# Shaping a nanobody against a putative pterin-4-alpha-carbinolamine dehydratase

The target is a bacterial putative pterin-4-alpha-carbinolamine dehydratase.

Target sequence: MEKLNQQEIQAKMTELDPSWIIFGKFLHRELLFKNFVEAFSFITAVALLAEKANHHPNWNNAYNKVVIALSTHDADGITTKDFDLAKAIDKTALKYV

Starting nanobody: EVQLVESGGGLVQAGGSLRLSCAASGFTSRILATTWYRQAPGKEREWVAAIDSDGYTAYADSVKGRFTISRDNSKNTVYLQMNSLKPEDTAVYYCNVRVRSGRLSTIQYWGQGTQVTVSS

In silico complex, binder last:
Amino acid sequence: MEKLNQQEIQAKMTELDPSWIIFGKFLHRELLFKNFVEAFSFITAVALLAEKANHHPNWNNAYNKVVIALSTHDADGITTKDFDLAKAIDKTALKYV
Amino acid sequence: EVQLVESGGGLVQAGGSLRLSCAASGFTSRILATTWYRQAPGKEREWVAAIDSDGYTAYADSVKGRFTISRDNSKNTVYLQMNSLKPEDTAVYYCNVRVRSGRLSTIQYWGQGTQVTVSS
Repeated sequence: MEKLNQQEIQAKMTELDPSWIIFGKFLHRELLFKNFVEAFSFITAVALLAEKANHHPNWNNAYNKVVIALSTHDADGITTKDFDLAKAIDKTALKYV
Repeated sequence: EVQLVESGGGLVQAGGSLRLSCAASGFTSRILATTWYRQAPGKEREWVAAIDSDGYTAYADSVKGRFTISRDNSKNTVYLQMNSLKPEDTAVYYCNVRVRSGRLSTIQYWGQGTQVTVSS
């Protein structure tokens, strides 16, 4: 389990929604939904995907806002597991307007 | 009209200090993050330091402990304090601002860059 260097991360960022940013040792995205119900529905879907992958985000929610930060603790950085989950998150987000 | 203006670059000897400024104007959407990047001749652009809308900061390993990013909301300006400068820090430094363009999307804006040269 090996963290990616900055060049590898930058190259893989092109595979993600442009709204993802690199913030220290995290991939970071802020999403706004129409209301709390849609935000929580999104969170629930992502939680099930995270559990299936055995890889879980650091995240928070305030009303319609969801902030997601992905990192691999054991690697002290960003790994391919973070990118795989980010792609699943992007696919899930497409279901919302 | 959106503008990002970097300033504060220059020539400095190794061990010296510089403070870069990124002044933002004309933004109507919430700024989600401001990031300093740099690009040395013959190298790819790399991120250096970032500050988000909540004030959390992050640094590249190569500058941690030497550079400090900060924000003055009253002046809509982000600063990069660069201490203990090394020749390896020589680069054009770019300010990048990411703003929300929709509920699920963002766009980014770049400044024109400011040259930092650290002599032996």

All structures here are modelled, and every effect on binding is a prediction rather than a measurement.

## CDR2 and the middle of CDR3

The first design combines the nanobody mutations A58G in CDR2 and L104G in CDR3 (numbering runs sequentially along each chain). It is a far poorer predicted binder. Originally, A58 rests on target F23, while L104 nestles among target L31, F33, Y96 and V97. With two glycines, the nanobody cannot be placed reliably. Lost hydrophobic packing and a floppier backbone are plausible causes, though neither mutation is tested alone.

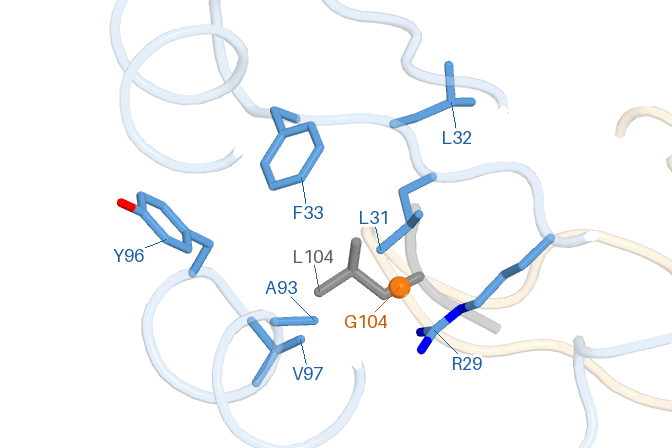
L104G near target L31, F33, Y96 and V97, with the old side chain gray, the new one orange and target residues blue. Throughout, dashed lines are the polar contacts of just the one model drawn; some don't hold up in repeat predictions, and the text doesn't count them.

L104M comes out ahead in the prediction and becomes the incumbent, the design that subsequent mutations build on. Methionine keeps the backbone hydrogen bond to target R29 and the packing against L31, F33 and Y96. It loses V97, and the backbones of binder residues 104 and 106 stop bonding to target S19. A flexible side chain may settle more comfortably here, but the contacts do not explain the gain.

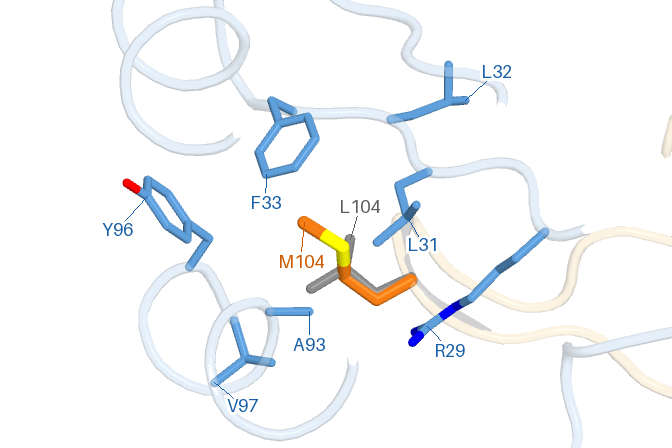
L104M beside target R29, L31, F33 and Y96.

Together, R98V and T106L in CDR3 are predicted to diminish binding. The positions still touch target I21 and S19, respectively, but valine cannot make arginine's hydrogen bond to the backbone of target P18. The binder's framework W47 also stops packing against target Q6. The missing bond may matter, as may the extra bulk at 106.

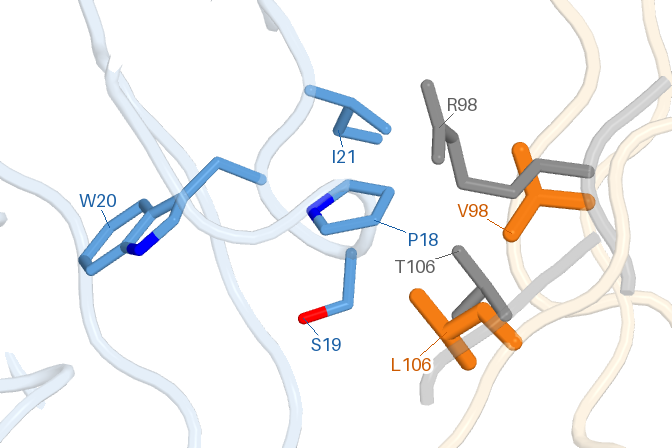
R98V and T106L alongside target P18, S19 and I21.

With I51N in CDR2, the modelled interaction gets weaker. Either residue only grazes target F23, while binder D54 gains a salt bridge to target K65 but approaches the like-charged E30. Binder R103 also gains a bond to the backbone of target Y96. These changes offer no clear explanation; perhaps isoleucine supports the loop from within.

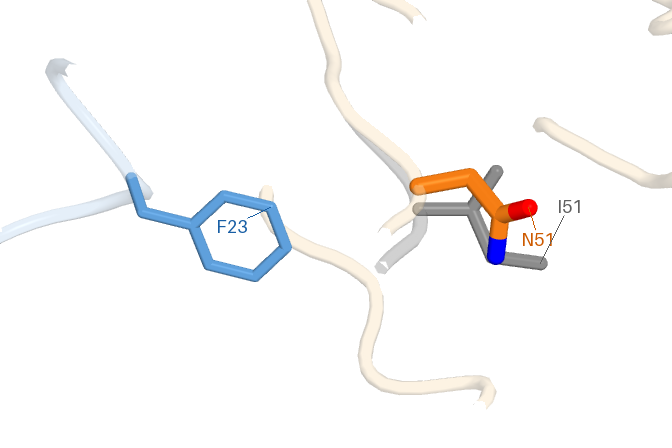
I51N near target F23.

Pairing D52S in CDR2 with R103S in CDR3 puts the design far behind in the prediction. In the incumbent, D52 leans on target F23, and R103 lies against target L32, with a hydrogen bond joining their backbones. The double mutant has no dependable binding arrangement, so the loss cannot be traced to either serine.

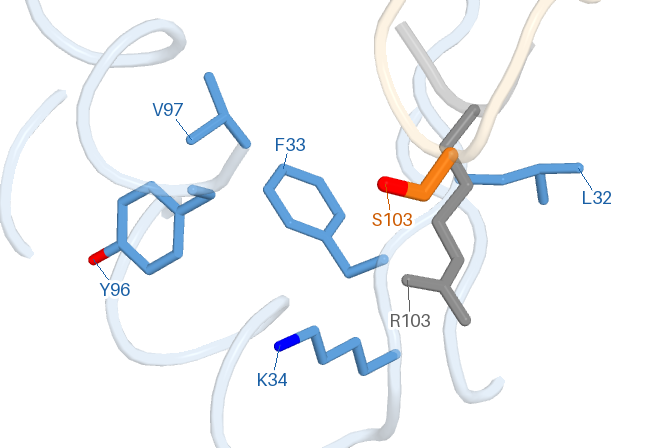
R103S near target L32, F33 and K34.

## The target's loop around D17 and S19

S105T and T106A in CDR3 are predicted to boost binding greatly, and both join M104 in the new incumbent. Where S105 only brushed target S19, T105 hydrogen-bonds to target D17, and the smaller A106 still touches S19. Farther away, binder A33 meets target I21, and W47 trades its packing on target Q6 for contact with F23 and a bond to the I22 backbone. The pair may let the whole nanobody seat more snugly.

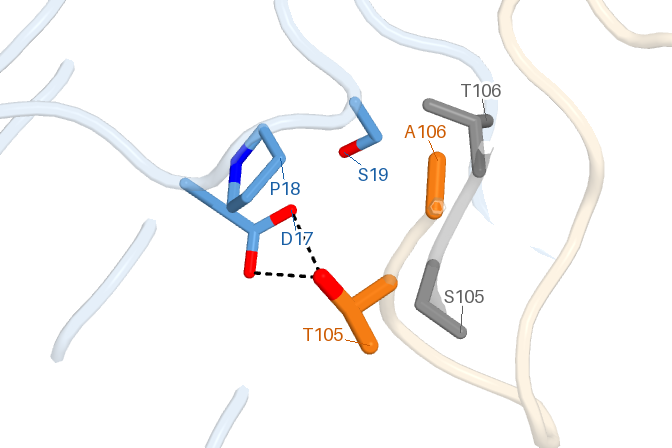
S105T and T106A beside target D17, P18 and S19.

## Around target F23, E30 and L32

Y56E in CDR2 leaves predicted binding about the same. Glutamate lies against target F23 as tyrosine did, suggesting that this contact does not need an aromatic ring. The incumbent keeps Y56.

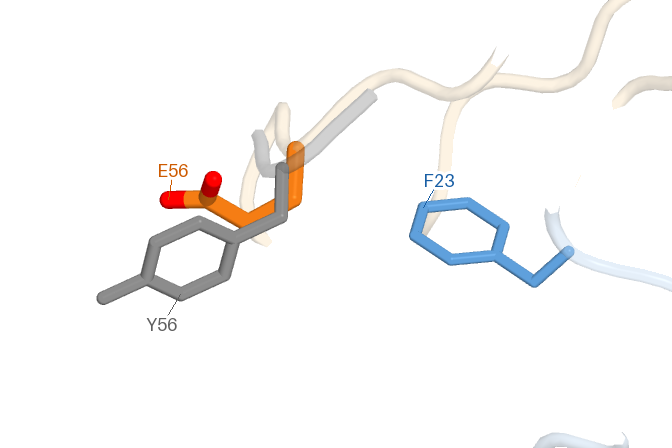
Y56E next to target F23.

The modelled interaction gets much weaker with D52T and A58W in CDR2. The incumbent's D52 touches target F23 and hydrogen-bonds to H28, whereas threonine keeps only F23. Tryptophan spreads across target I22, F23 and G24, but binder W47 and A50 lose F23, and S53 loses its bond to target E30. Crowding by the large ring and the lost polar contacts could both contribute.

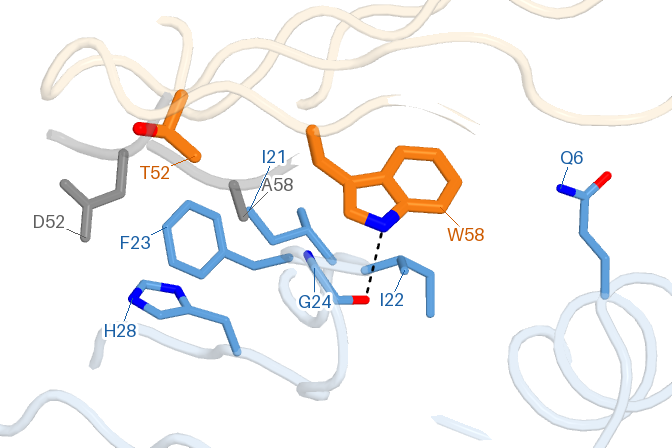
D52T and A58W around target I22, F23, G24 and H28.

R103H in CDR3 comes out level in the prediction and is not kept. Arginine touches target L32 and K34 and bonds to the Y96 backbone; histidine rests on target V97 instead. Binder R30 picks up target L32, which may offset the loss.

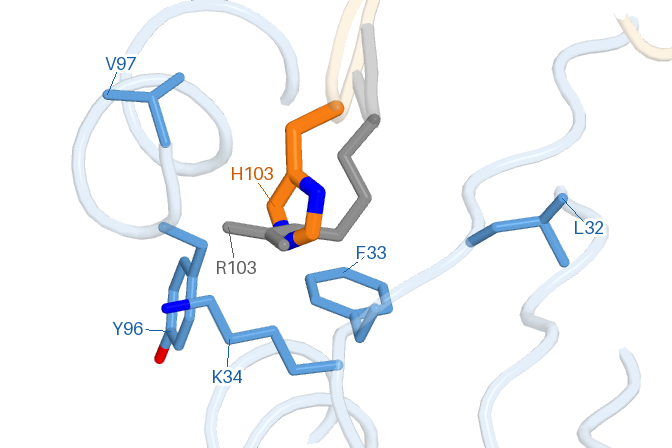
R103H near target L32, K34, Y96 and V97.

S53D in CDR2 makes a far poorer predicted binder. Serine's hydrogen bond to target E30 gives way to two negative charges in close quarters, and neighboring binder D52 loses its hold on target H28. Repulsion probably shifts this part of the loop.

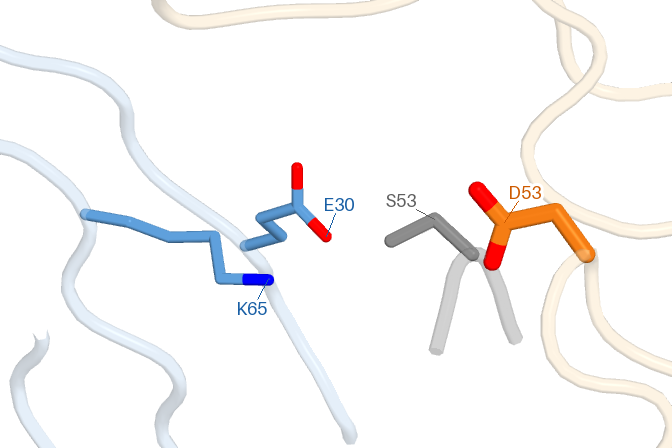
S53D with target E30 and K65.

Combining S53I with T105S is predicted to diminish binding sharply. Isoleucine has no hydroxyl to offer target E30, and binder D52 again loses target H28. Serine at 105 preserves the bond to target D17, so suspicion falls mainly on position 53, although the two effects are not separated.

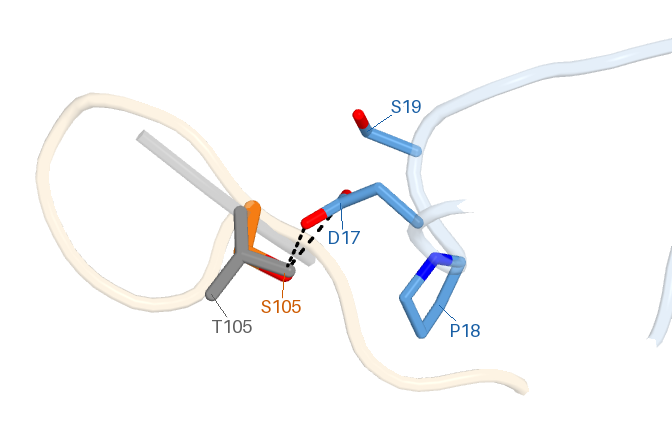
T105S beside target D17, P18 and S19.

## The hydrophobic patch at target L31 and F33

M104L, which restores the original leucine, gives a better predicted binder and becomes the incumbent. By now methionine touches target L31, F33, A93 and V97. Leucine retains these and the backbone bond to R29, and adds L32 and Y96. Nearby, binder R100 bonds to the backbone of target L32, and R103 forms a salt bridge with target E38. The earlier preference has reversed, perhaps because the mutations at 105 and 106 alter how the loop presents this side chain.

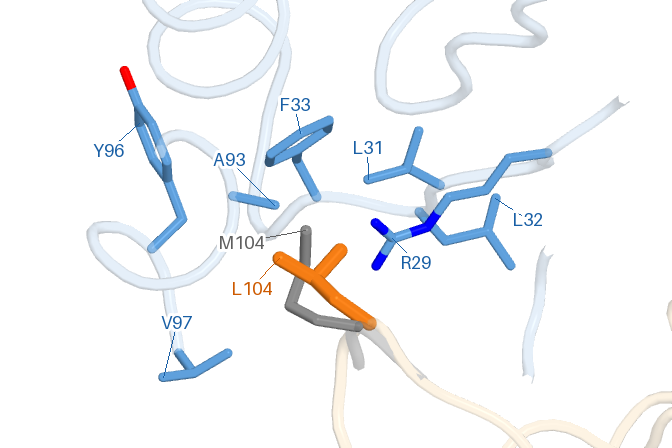
M104L among target L31, L32, F33, A93, Y96 and V97.

## Along CDR2 and CDR3

D52F in CDR2 falls far behind in the prediction. Aspartate fits against target F23 while hydrogen-bonding to H28; with phenylalanine, no convincing placement emerges. An aromatic pair might look attractive, but the ring cannot replace that bond and is probably too large for the space.

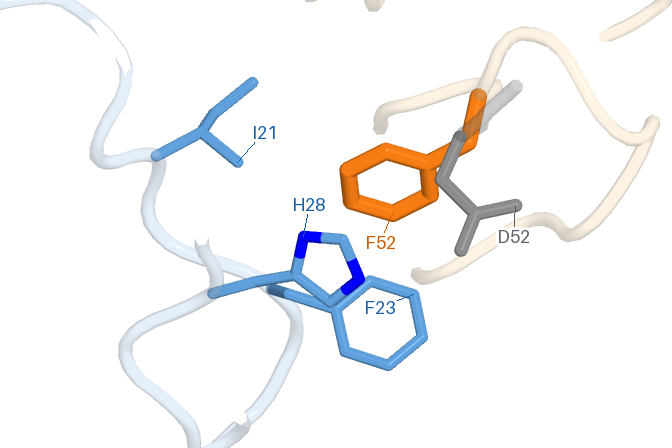
D52F near target I21, F23 and H28.

With Y56H, the modelled interaction holds steady, and tyrosine stays. Histidine maintains the contact with target F23, as glutamate did, which again points to a tolerant position.

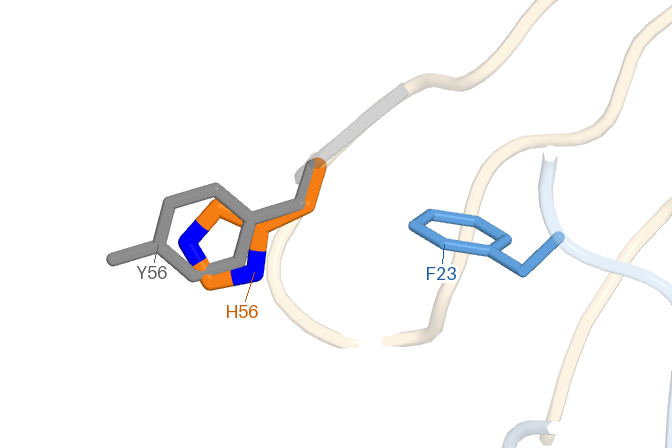
Y56H next to target F23.

R103Y makes little difference to predicted binding and is not carried forward. Tyrosine replaces the salt bridge to target E38 with a hydrogen bond, bonds to the backbone of K34 instead of Y96, and lies against F33 and Y96. Meanwhile, binder L104 loses target A93, Y96 and V97, so one residue's gains may cancel its neighbor's losses.

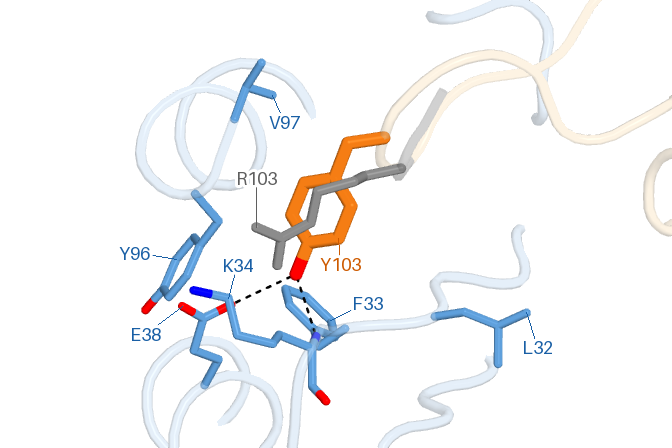
R103Y among target F33, K34, E38 and Y96.

Q108E in CDR3 roughly ties in the prediction, leaving the incumbent in place. Neither residue makes lasting contact with the target, so the added charge presumably has little to act on.

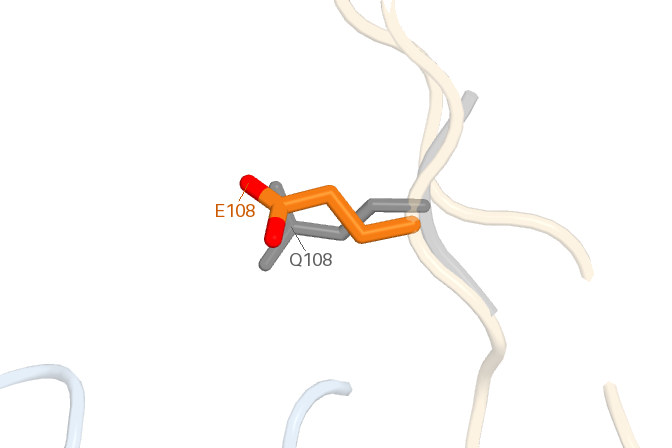
Q108E, with no target residue close enough to show.

T57I in CDR2 is predicted to diminish binding greatly. Both side chains merely skim target F23, so local contacts do not explain the drop. Elsewhere, binder R30 and R100 lose their packing and backbone bond, respectively, with target L32. Binder L104 loses target A93, and R103 approaches the like-charged target K34. An indirect shift in the nanobody's seating is possible.

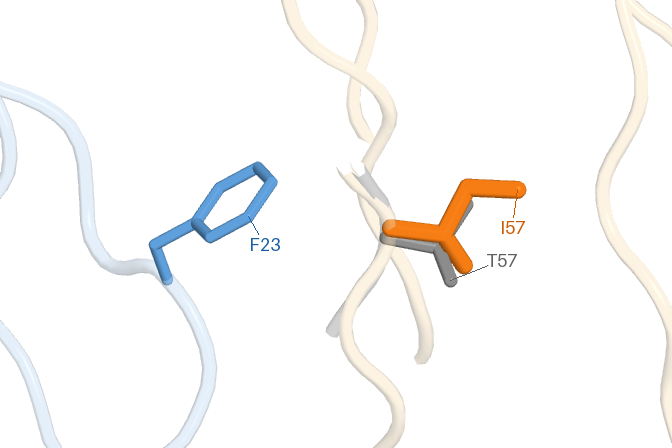
T57I near target F23.

## What this target wants from a binder

The best design overall differs from the start only by S105T and T106A, and it is a far better predicted binder.

Final nanobody: EVQLVESGGGLVQAGGSLRLSCAASGFTSRILATTWYRQAPGKEREWVAAIDSDGYTAYADSVKGRFTISRDNSKNTVYLQMNSLKPEDTAVYYCNVRVRSGRLTAIQYWGQGTQVTVSS

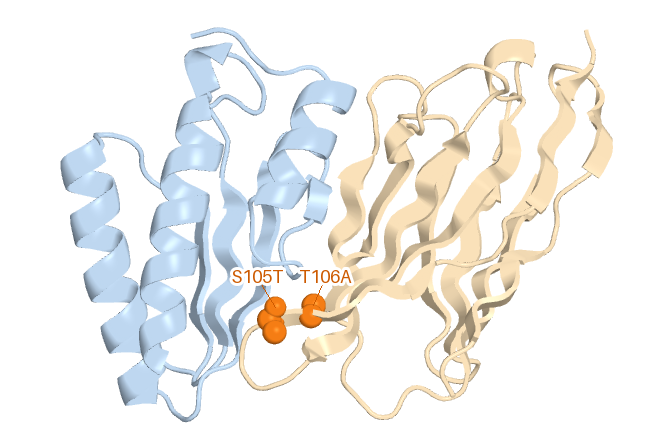
The final complex, with the target pale blue, the binder pale orange and the side chains changed by S105T and T106A as orange spheres.

In CDR3, the predictions favor a sizeable hydrophobic side chain at 104, facing target L31, F33 and Y96. They favor T105 and A106 as a pair against target D17 and S19, and in that setting leucine beats methionine at 104. R98 appears worth keeping for its bond to the target backbone.

Around target F23, they favor binder W47 alongside the small A50 and A58. Next to these belong compact polar residues, with D52 bonding to target H28 and S53 to target E30. Binder I51 and T57 are best retained despite their scant contact, while positions 56, 103 and 108 accept the substitutions tried without a clear gain.

The predictions argue against a negative charge at 53 and a bulky ring at 52. Paired mutations also cast doubt on isoleucine at 53, tryptophan at 58, and glycine at 58 or 104.